Changing a nanobody against a DUF4363 family protein

Our target is a DUF4363 family protein from an Acidimicrobiia bacterium.

Target sequence: MSATRLRGLVASTLVVLVLSSCSAARPSWEVWDLTWATAQSAVPSASALVASGESGLCDSGLAQLRSIRSDLVPTPEPLLDETMNDWIETAEAALFACPPINDESYEAAFAELDQLEAAIESLIAGR

Starting nanobody, numbered sequentially rather than by an antibody scheme: QVQLVESGGGLVQAGGSLRLSCAASGRTDNILAMGWFRQAPGKEREIVGAITWFGGRTYYADSVRGRVTISRDYAQNTVYLQMNSLKPEDTAVYYCAALALEDDGDSGIETLKLYWGQGTQVTVSS

Predicted structure:
Amino acid sequence: MSATRLRGLVASTLVVLVLSSCSAARPSWEVWDLTWATAQSAVPSASALVASGESGLCDSGLAQLRSIRSDLVPTPEPLLDETMNDWIETAEAALFACPPINDESYEAAFAELDQLEAAIESLIAGR
Amino acid sequence: QVQLVESGGGLVQAGGSLRLSCAASGRTDNILAMGWFRQAPGKEREIVGAITWFGGRTYYADSVRGRVTISRDYAQNTVYLQMNSLKPEDTAVYYCAALALEDDGDSGIETLKLYWGQGTQVTVSS
């Protein structure tokens, strides 16, 4: 009973839904765990920045993060995807800005990053 | 394109130390990171830690933090897992893994591929 071209518009809607469901395949937890560990290693701790006495850790960390960021999403678990994207954007911005440790903007950037990491680890633990 | 060979597993008493090695060969210029995983009997394989191929940045899982160290010998393309203060619950097969960024040919799109070693048994007796 596709008697009218208006049914074609519904089919176009279904094509859109099919395209929306054609997301990239999700990685295995094993692939993603190593990918995530690699990304986390890009962000220096406050103690590492103090110990090194140089901002080169932010520059090299940013380069590392940029080399792997497109592989962090999609995650193995759809509930992680949004928080992982937030982490990537926050980490990249923090590494790019690389605010001094004794600056208020350091606290804002890295405290948010710590919160996002904690949320990600909580979701991983519940798997 | 990457071959990984682990060594150094064995039987050790609780409180002891053990050093695992993983020698990488083949196409190593596209490796981003190497890691150690372990699988205890009846459990799923879990990450122990990782090290970046260049720069030597490390990550450690919370369950082992403070007791293990990952390092690399650039001359021998070998990654080490030094484990200290070993406990019976550390008993597992330990696997070396490499994360490589590979071109899929005609498209020029790069994808992550995971390479595994054969595994080496670590047994911690009390």

Every structure and binding effect here comes from computation, not measurement.

We begin with Arg57Ser + Leu101Arg + Thr111Ser. The binder's Arg57, in CDR2, rests against target Ser41 and hydrogen-bonds to target Ser60 and the backbone of Ser41, Ala42 and Leu57. Leu101 and Thr111, in CDR3, have no steady partners. The likely effect is that binding gets much stronger, and this variant becomes our incumbent, the design to beat.

Ser57 keeps only the contact with target Ser41, and Ser111 stays unengaged. Arg101, however, forms a salt bridge with target Asp71 and a hydrogen bond to the backbone of target Ser67. That charge pair plausibly drives the gain, though we cannot separate the three changes.

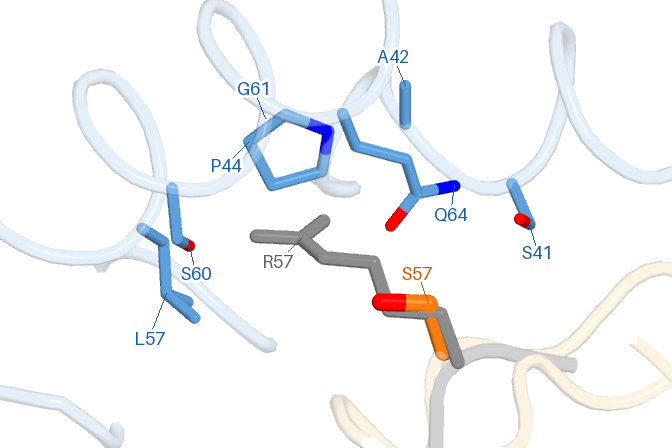
Arg57Ser, with the old side chain gray, the new one orange, and target residues including Ser41, Ala42, Leu57 and Ser60 blue. Dashes in these pictures mark polar contacts in a single prediction; the text follows the consensus of the predictions, so the two can differ.

Our next step is Ser57Glu + Leu112Ile + Leu114Arg. Ser57 touches target Ser41, while in CDR3, Leu112 lies against target Thr35 and Asp71, and Leu114 against target Glu30 and Val31. Introduced into this binder, the trio is predicted to impair binding severely. No reliable bound arrangement emerges, so we can only guess that reshaping one leucine and swapping the other for a charged residue spoils their fit.

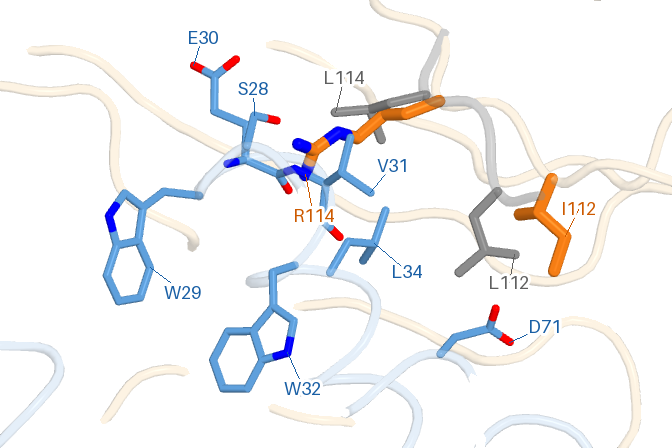
Leu112Ile + Leu114Arg, overlaid on the incumbent's pose near target Glu30, Val31, Leu34 and Asp71.

Now consider Ala33Gln + Gly35Tyr + Ala50Phe. In CDR1, Ala33 sits against target Thr38 and Gly35 grazes target Leu34; Ala50, in CDR2, just reaches target Leu34 and Ala37. Compared with the incumbent, this variant is predicted to reduce affinity greatly. It cannot be placed on the target with confidence, perhaps because three larger side chains overfill the space facing the target helix.

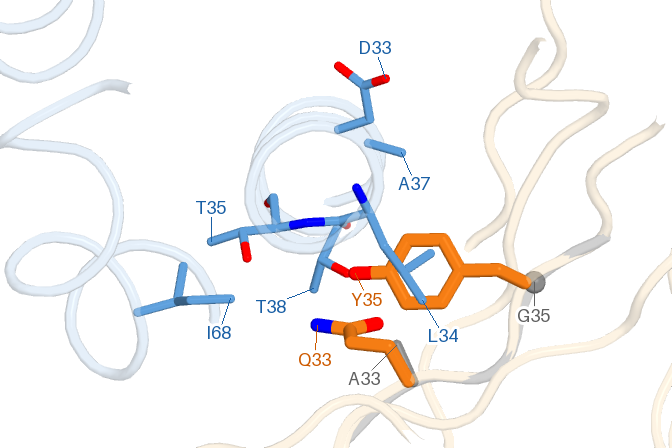
Ala33Gln + Gly35Tyr, overlaid on the incumbent's pose near target Leu34, Ala37 and Thr38.

Next comes Gly55Glu + Ala98Ser. Gly55, in CDR2, has no steady contact, and Ala98, in CDR3, only brushes target Leu34. Here the pair raises predicted binding, so we carry both forward. Glu55 now lies against target Gln64, while Ser98 remains marginal. Extending the loop's reach to a polar neighbour seems the likelier explanation.

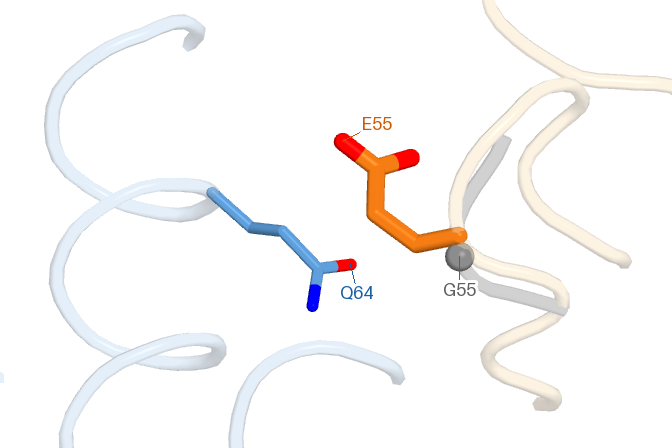
Gly55Glu beside target Gln64.

We turn to Gly35Ile + Leu114Ala. Gly35 scarcely meets target Leu34, whereas Leu114 covers target Glu30, Val31 and Leu34. When these changes are applied, modelled binding weakens.

Ile35 gains contact with target Leu34 and Ala37, but Ala114 hardly reaches its three partners. Elsewhere, binder Ile47 shifts from target Leu34 to Ala37, binder Tyr59 trades contact with target Ala37 for a hydrogen bond to Gln40, and binder Thr52 hydrogen-bonds to target Gln64. Apparently these additions do not repay the lost leucine, or the isoleucine crowds its neighbours.

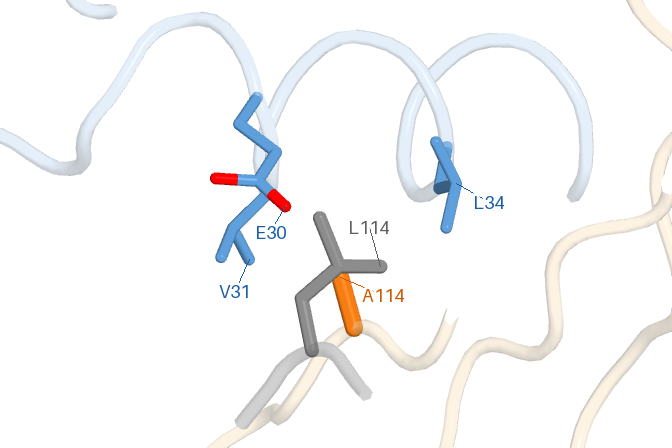
Leu114Ala beside target Glu30, Val31 and Leu34.

The following step is Gly35Tyr + Glu55Phe, replacing the glycine near target Leu34 and the glutamate against target Gln64. The computed outcome is a strongly destabilized complex, with no trustworthy pose. Crowding at binder position 35 is again a suspect, although the glutamate's replacement could also matter.

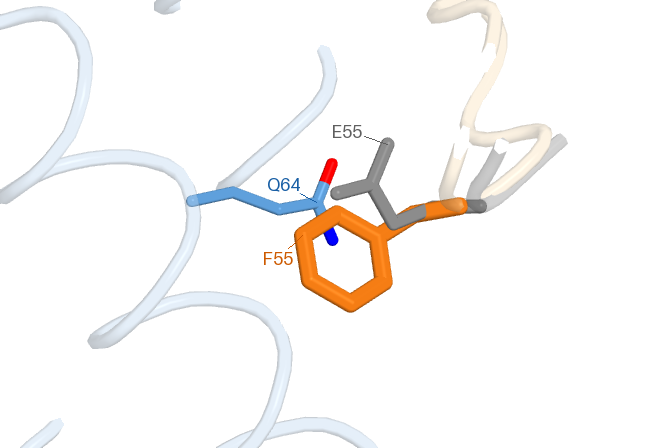
Glu55Phe, overlaid on the incumbent's pose beside target Gln64.

Now take Met34Val + Ala50Val + Ser98Ala + Ala100Val. The binder's Met34, in CDR1, and Ser98 both graze target Leu34. Ala50 lightly touches target Leu34 and Ala37, and Ala100, in CDR3, has no steady partner. Binding is expected to get stronger, and all four changes enter the incumbent.

Val50 now nestles against target Leu34 and Ala37, while the other three make no steady contact. Binder Tyr59 and framework Trp116 gain hydrogen bonds to target Gln40 and Glu30, respectively. Valine's two extra carbons may fill a small hydrophobic gap at position 50, though the other changes could help by shaping the loops.

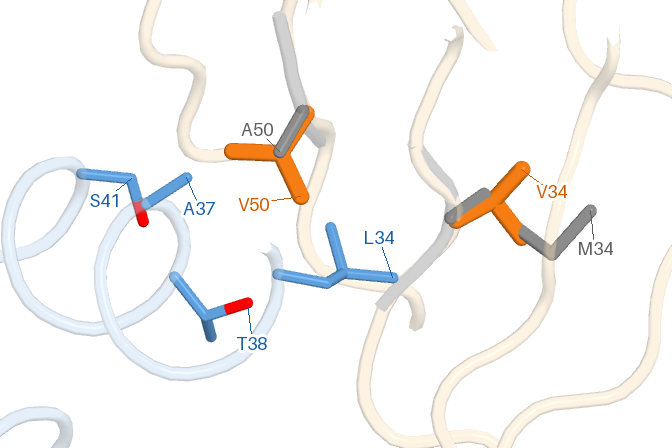
Ala50Val + Met34Val with target Leu34, Ala37, Thr38 and Ser41.

Our next pair, both in CDR3, is Ala97Ser + Leu112Phe. Ala97 skims target Leu34, and Leu112 contacts target Thr35 and Asp71. In this binder, the pair is predicted to impair binding. Ser97 remains peripheral, and Phe112 keeps the leucine's partners while adding target Ile68, but binder Trp116 loses its hydrogen bond to target Glu30. The larger ring may nudge the binder out of its better fit.

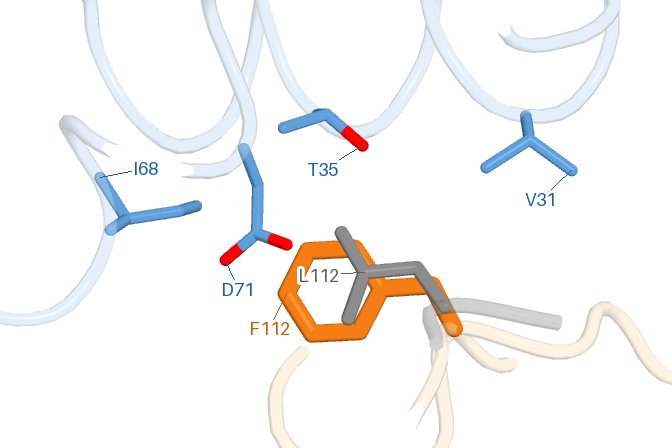
Leu112Phe among target Val31, Thr35, Ile68 and Asp71.

Within CDR2, we try Thr52Ser + Thr58Ala + Tyr59Ser. Thr52 lightly touches target Thr38, Ser41 and Gln64, and Thr58 brushes target Ser41. Tyr59 spreads across target Ala37, Gln40 and Ser41, hydrogen-bonding to Gln40. Against the incumbent, predicted affinity falls sharply.

Ser52 and Ala58 stay marginal. Ser59 touches target Ser41 and hydrogen-bonds to the backbone of target Ala37, but loses Gln40. Binder Val50 reaches target Thr38 and Ser57 hydrogen-bonds to target Ser41, while Leu114 leaves target Leu34. New hydrogen bonds probably cannot replace the broad surface of the tyrosine ring.

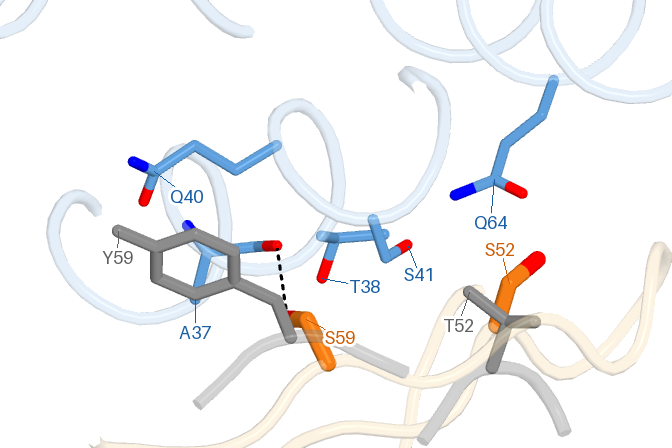
Tyr59Ser + Thr52Ser with target Ala37, Thr38, Gln40, Ser41 and Gln64.

Then comes Glu55Tyr + Ser57Asn + Arg101Val. Glu55 touches target Gln64, Ser57 hydrogen-bonds to that glutamine while resting on target Ser41, and Arg101 pairs with target Asp71. Here the changes lower computed binding.

Tyr55 moves to target Ser60 and Ala63, Asn57 keeps only target Ser41, and binder Thr52 settles against target Gln64. Val101 has no steady contact. Losing the salt bridge is a plausible cost, as is the reshuffling around the glutamine.

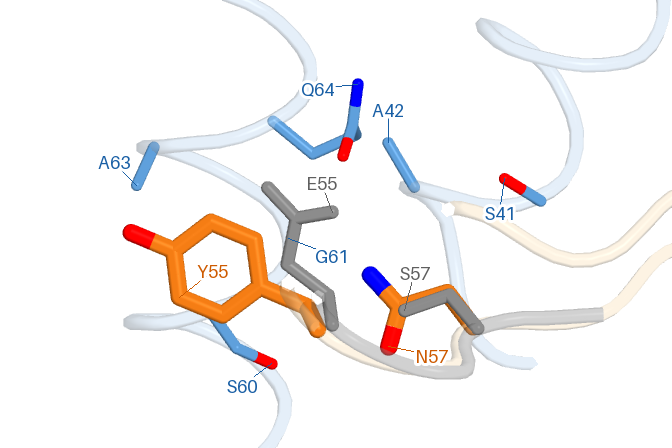
Ser57Asn + Glu55Tyr near target Ser41, Ser60, Ala63 and Gln64.

Consider Ser57Phe + Leu99Phe + Leu112Arg + Leu114Tyr. Ser57 links target Ser41 and Gln64. Leu99, in CDR3, lies on target Leu34 and Thr35, and the other two leucines together cover target Glu30, Val31, Leu34, Thr35 and Asp71. With these changes applied, contact with the target is expected to weaken drastically. We have no dependable structure to inspect, but four bulkier side chains may simply prevent a close approach.

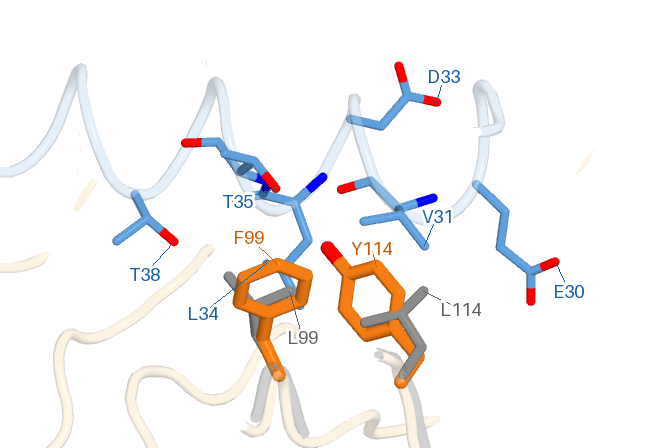
Leu114Tyr + Leu99Phe, overlaid on the incumbent's pose near target Glu30, Val31, Leu34 and Thr35.

The next step is Thr52Ile + Glu55Gly. Thr52 skims target Thr38, Ser41 and Gln64, and Glu55 leans on that same glutamine. The predicted outcome is a much less stable complex.

Ile52 presses against target Thr38 and Gln64, Gly55 loses contact, and binder Trp116 gives up its hydrogen bond to target Glu30. This fits a useful role for Glu55, although a hydrophobic isoleucine may also suit these polar neighbours poorly.

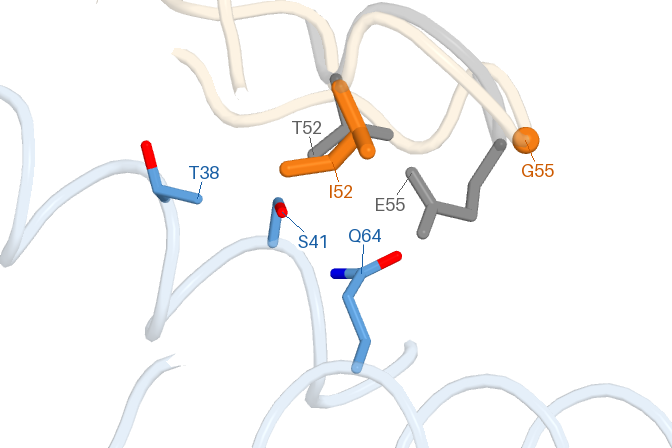
Thr52Ile + Glu55Gly beside target Thr38, Ser41 and Gln64.

Now we try Gly35Ala + Tyr59Val. Gly35 just reaches target Leu34, and Tyr59 spans target Ala37, Gln40 and Ser41. The likely effect is much weaker binding in the model.

Ala35 meets target Leu34, but Val59 retains only target Ser41. Binder Leu114 loses target Leu34, and Trp116 loses its hydrogen bond to target Glu30. The missing ring is again a reasonable explanation, though even a methyl group at binder position 35 might disturb the fit.

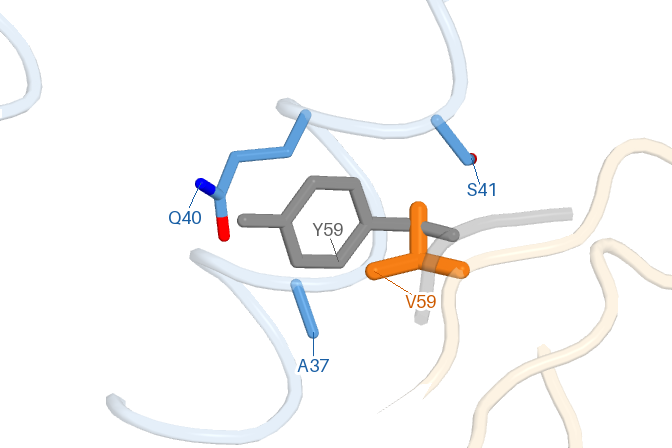
Tyr59Val beside target Ala37, Gln40 and Ser41.

We move to Thr52Ile + Glu55Asp + Ala97Gln. Thr52 grazes target Thr38, Ser41 and Gln64, Glu55 contacts target Gln64, and Ala97 brushes target Leu34. Introduced together, these changes greatly impair predicted binding. The pose is too uncertain to tell us why; a shorter acid at position 55 and extra bulk at the other two are all candidates.

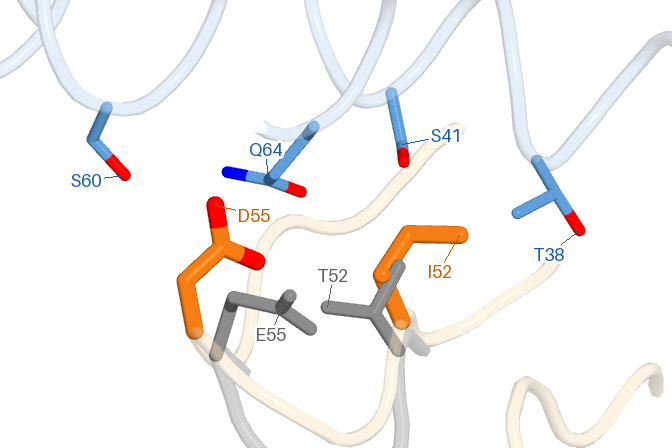
Thr52Ile + Glu55Asp, overlaid on the incumbent's pose near target Thr38, Ser41, Ser60 and Gln64.

Next is Val50Ser + Thr52Asp + Leu114Ala. Val50 sits on target Leu34 and Ala37, Thr52 skims target Thr38, Ser41 and Gln64, and Leu114 covers target Glu30, Val31 and Leu34. Compared with the incumbent, this set is predicted to reduce affinity.

Ser50 makes only glancing contacts, Ala114 keeps just target Val31, and binder Tyr59 loses its hydrogen bond to target Gln40. In exchange, Asp52 meets target Gln64, framework Phe37 reaches target Asp33, and Ser57 hydrogen-bonds to target Ser41. Thinner hydrophobic cover over target Leu34 probably outweighs those gains.

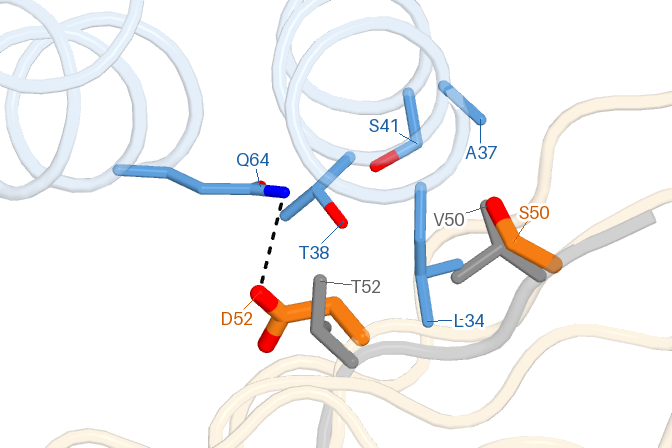
Val50Ser + Thr52Asp with target Leu34, Ala37, Thr38, Ser41 and Gln64.

Now consider Val50Ala + Leu99Ile + Leu112Tyr. Val50 touches target Leu34 and Ala37, Leu99 touches target Leu34 and Thr35, and Leu112 touches target Thr35 and Asp71. Here modelled binding drops steeply. No convincing pose remains to explain it, though trimming one hydrophobic side chain while reshaping two others could spoil their shared fit.

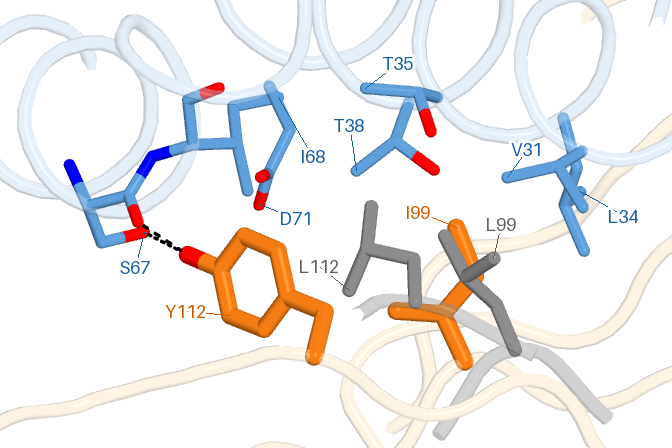
Leu112Tyr + Leu99Ile near target Leu34, Thr35, Ile68 and Asp71.

Our best design is therefore the incumbent from the seventh step, predicted to bind far better than the starting nanobody, with a confidently modelled interface. It carries Met34Val + Ala50Val + Gly55Glu + Arg57Ser + Ala100Val + Leu101Arg + Thr111Ser, with position 98 back at alanine.

Final sequence: QVQLVESGGGLVQAGGSLRLSCAASGRTDNILAVGWFRQAPGKEREIVGVITWFEGSTYYADSVRGRVTISRDYAQNTVYLQMNSLKPEDTAVYYCAALVREDDGDSGIESLKLYWGQGTQVTVSS

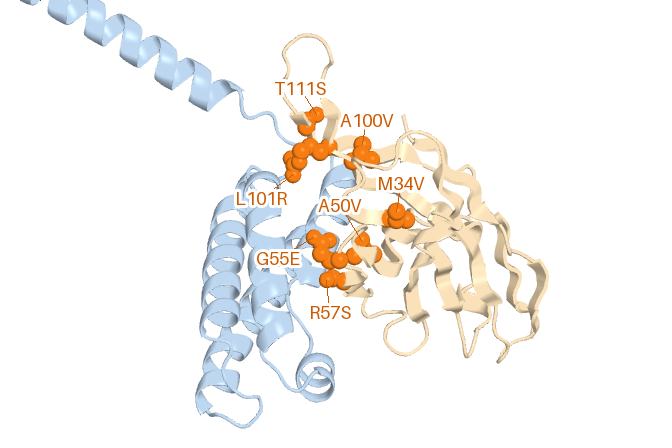
The final complex, with the target pale blue, the binder pale orange, and side chains that differ from the start as orange spheres.

So what does this target want? The predictions favor medium-sized hydrophobic side chains around its helical Leu34: the binder's Val50, Leu99 and Leu114, supported by framework Phe37 and Ile47, with Leu112 nearby on target Thr35 and Asp71. They also favor a tyrosine at binder position 59, covering target Ala37, Gln40 and Ser41, and retain the small Ala33 against target Thr38.

Around that core, they favor matched polar partners: Arg101 for target Asp71, Glu55 and Ser57 for target Gln64, and a hydrogen bond from Trp116 to target Glu30. They disfavor combinations that enlarge binder Gly35, shrink Val50 or Tyr59, or replace Thr52 or the three contacting CDR3 leucines. Because every step bundles several changes, each of these preferences remains an inference.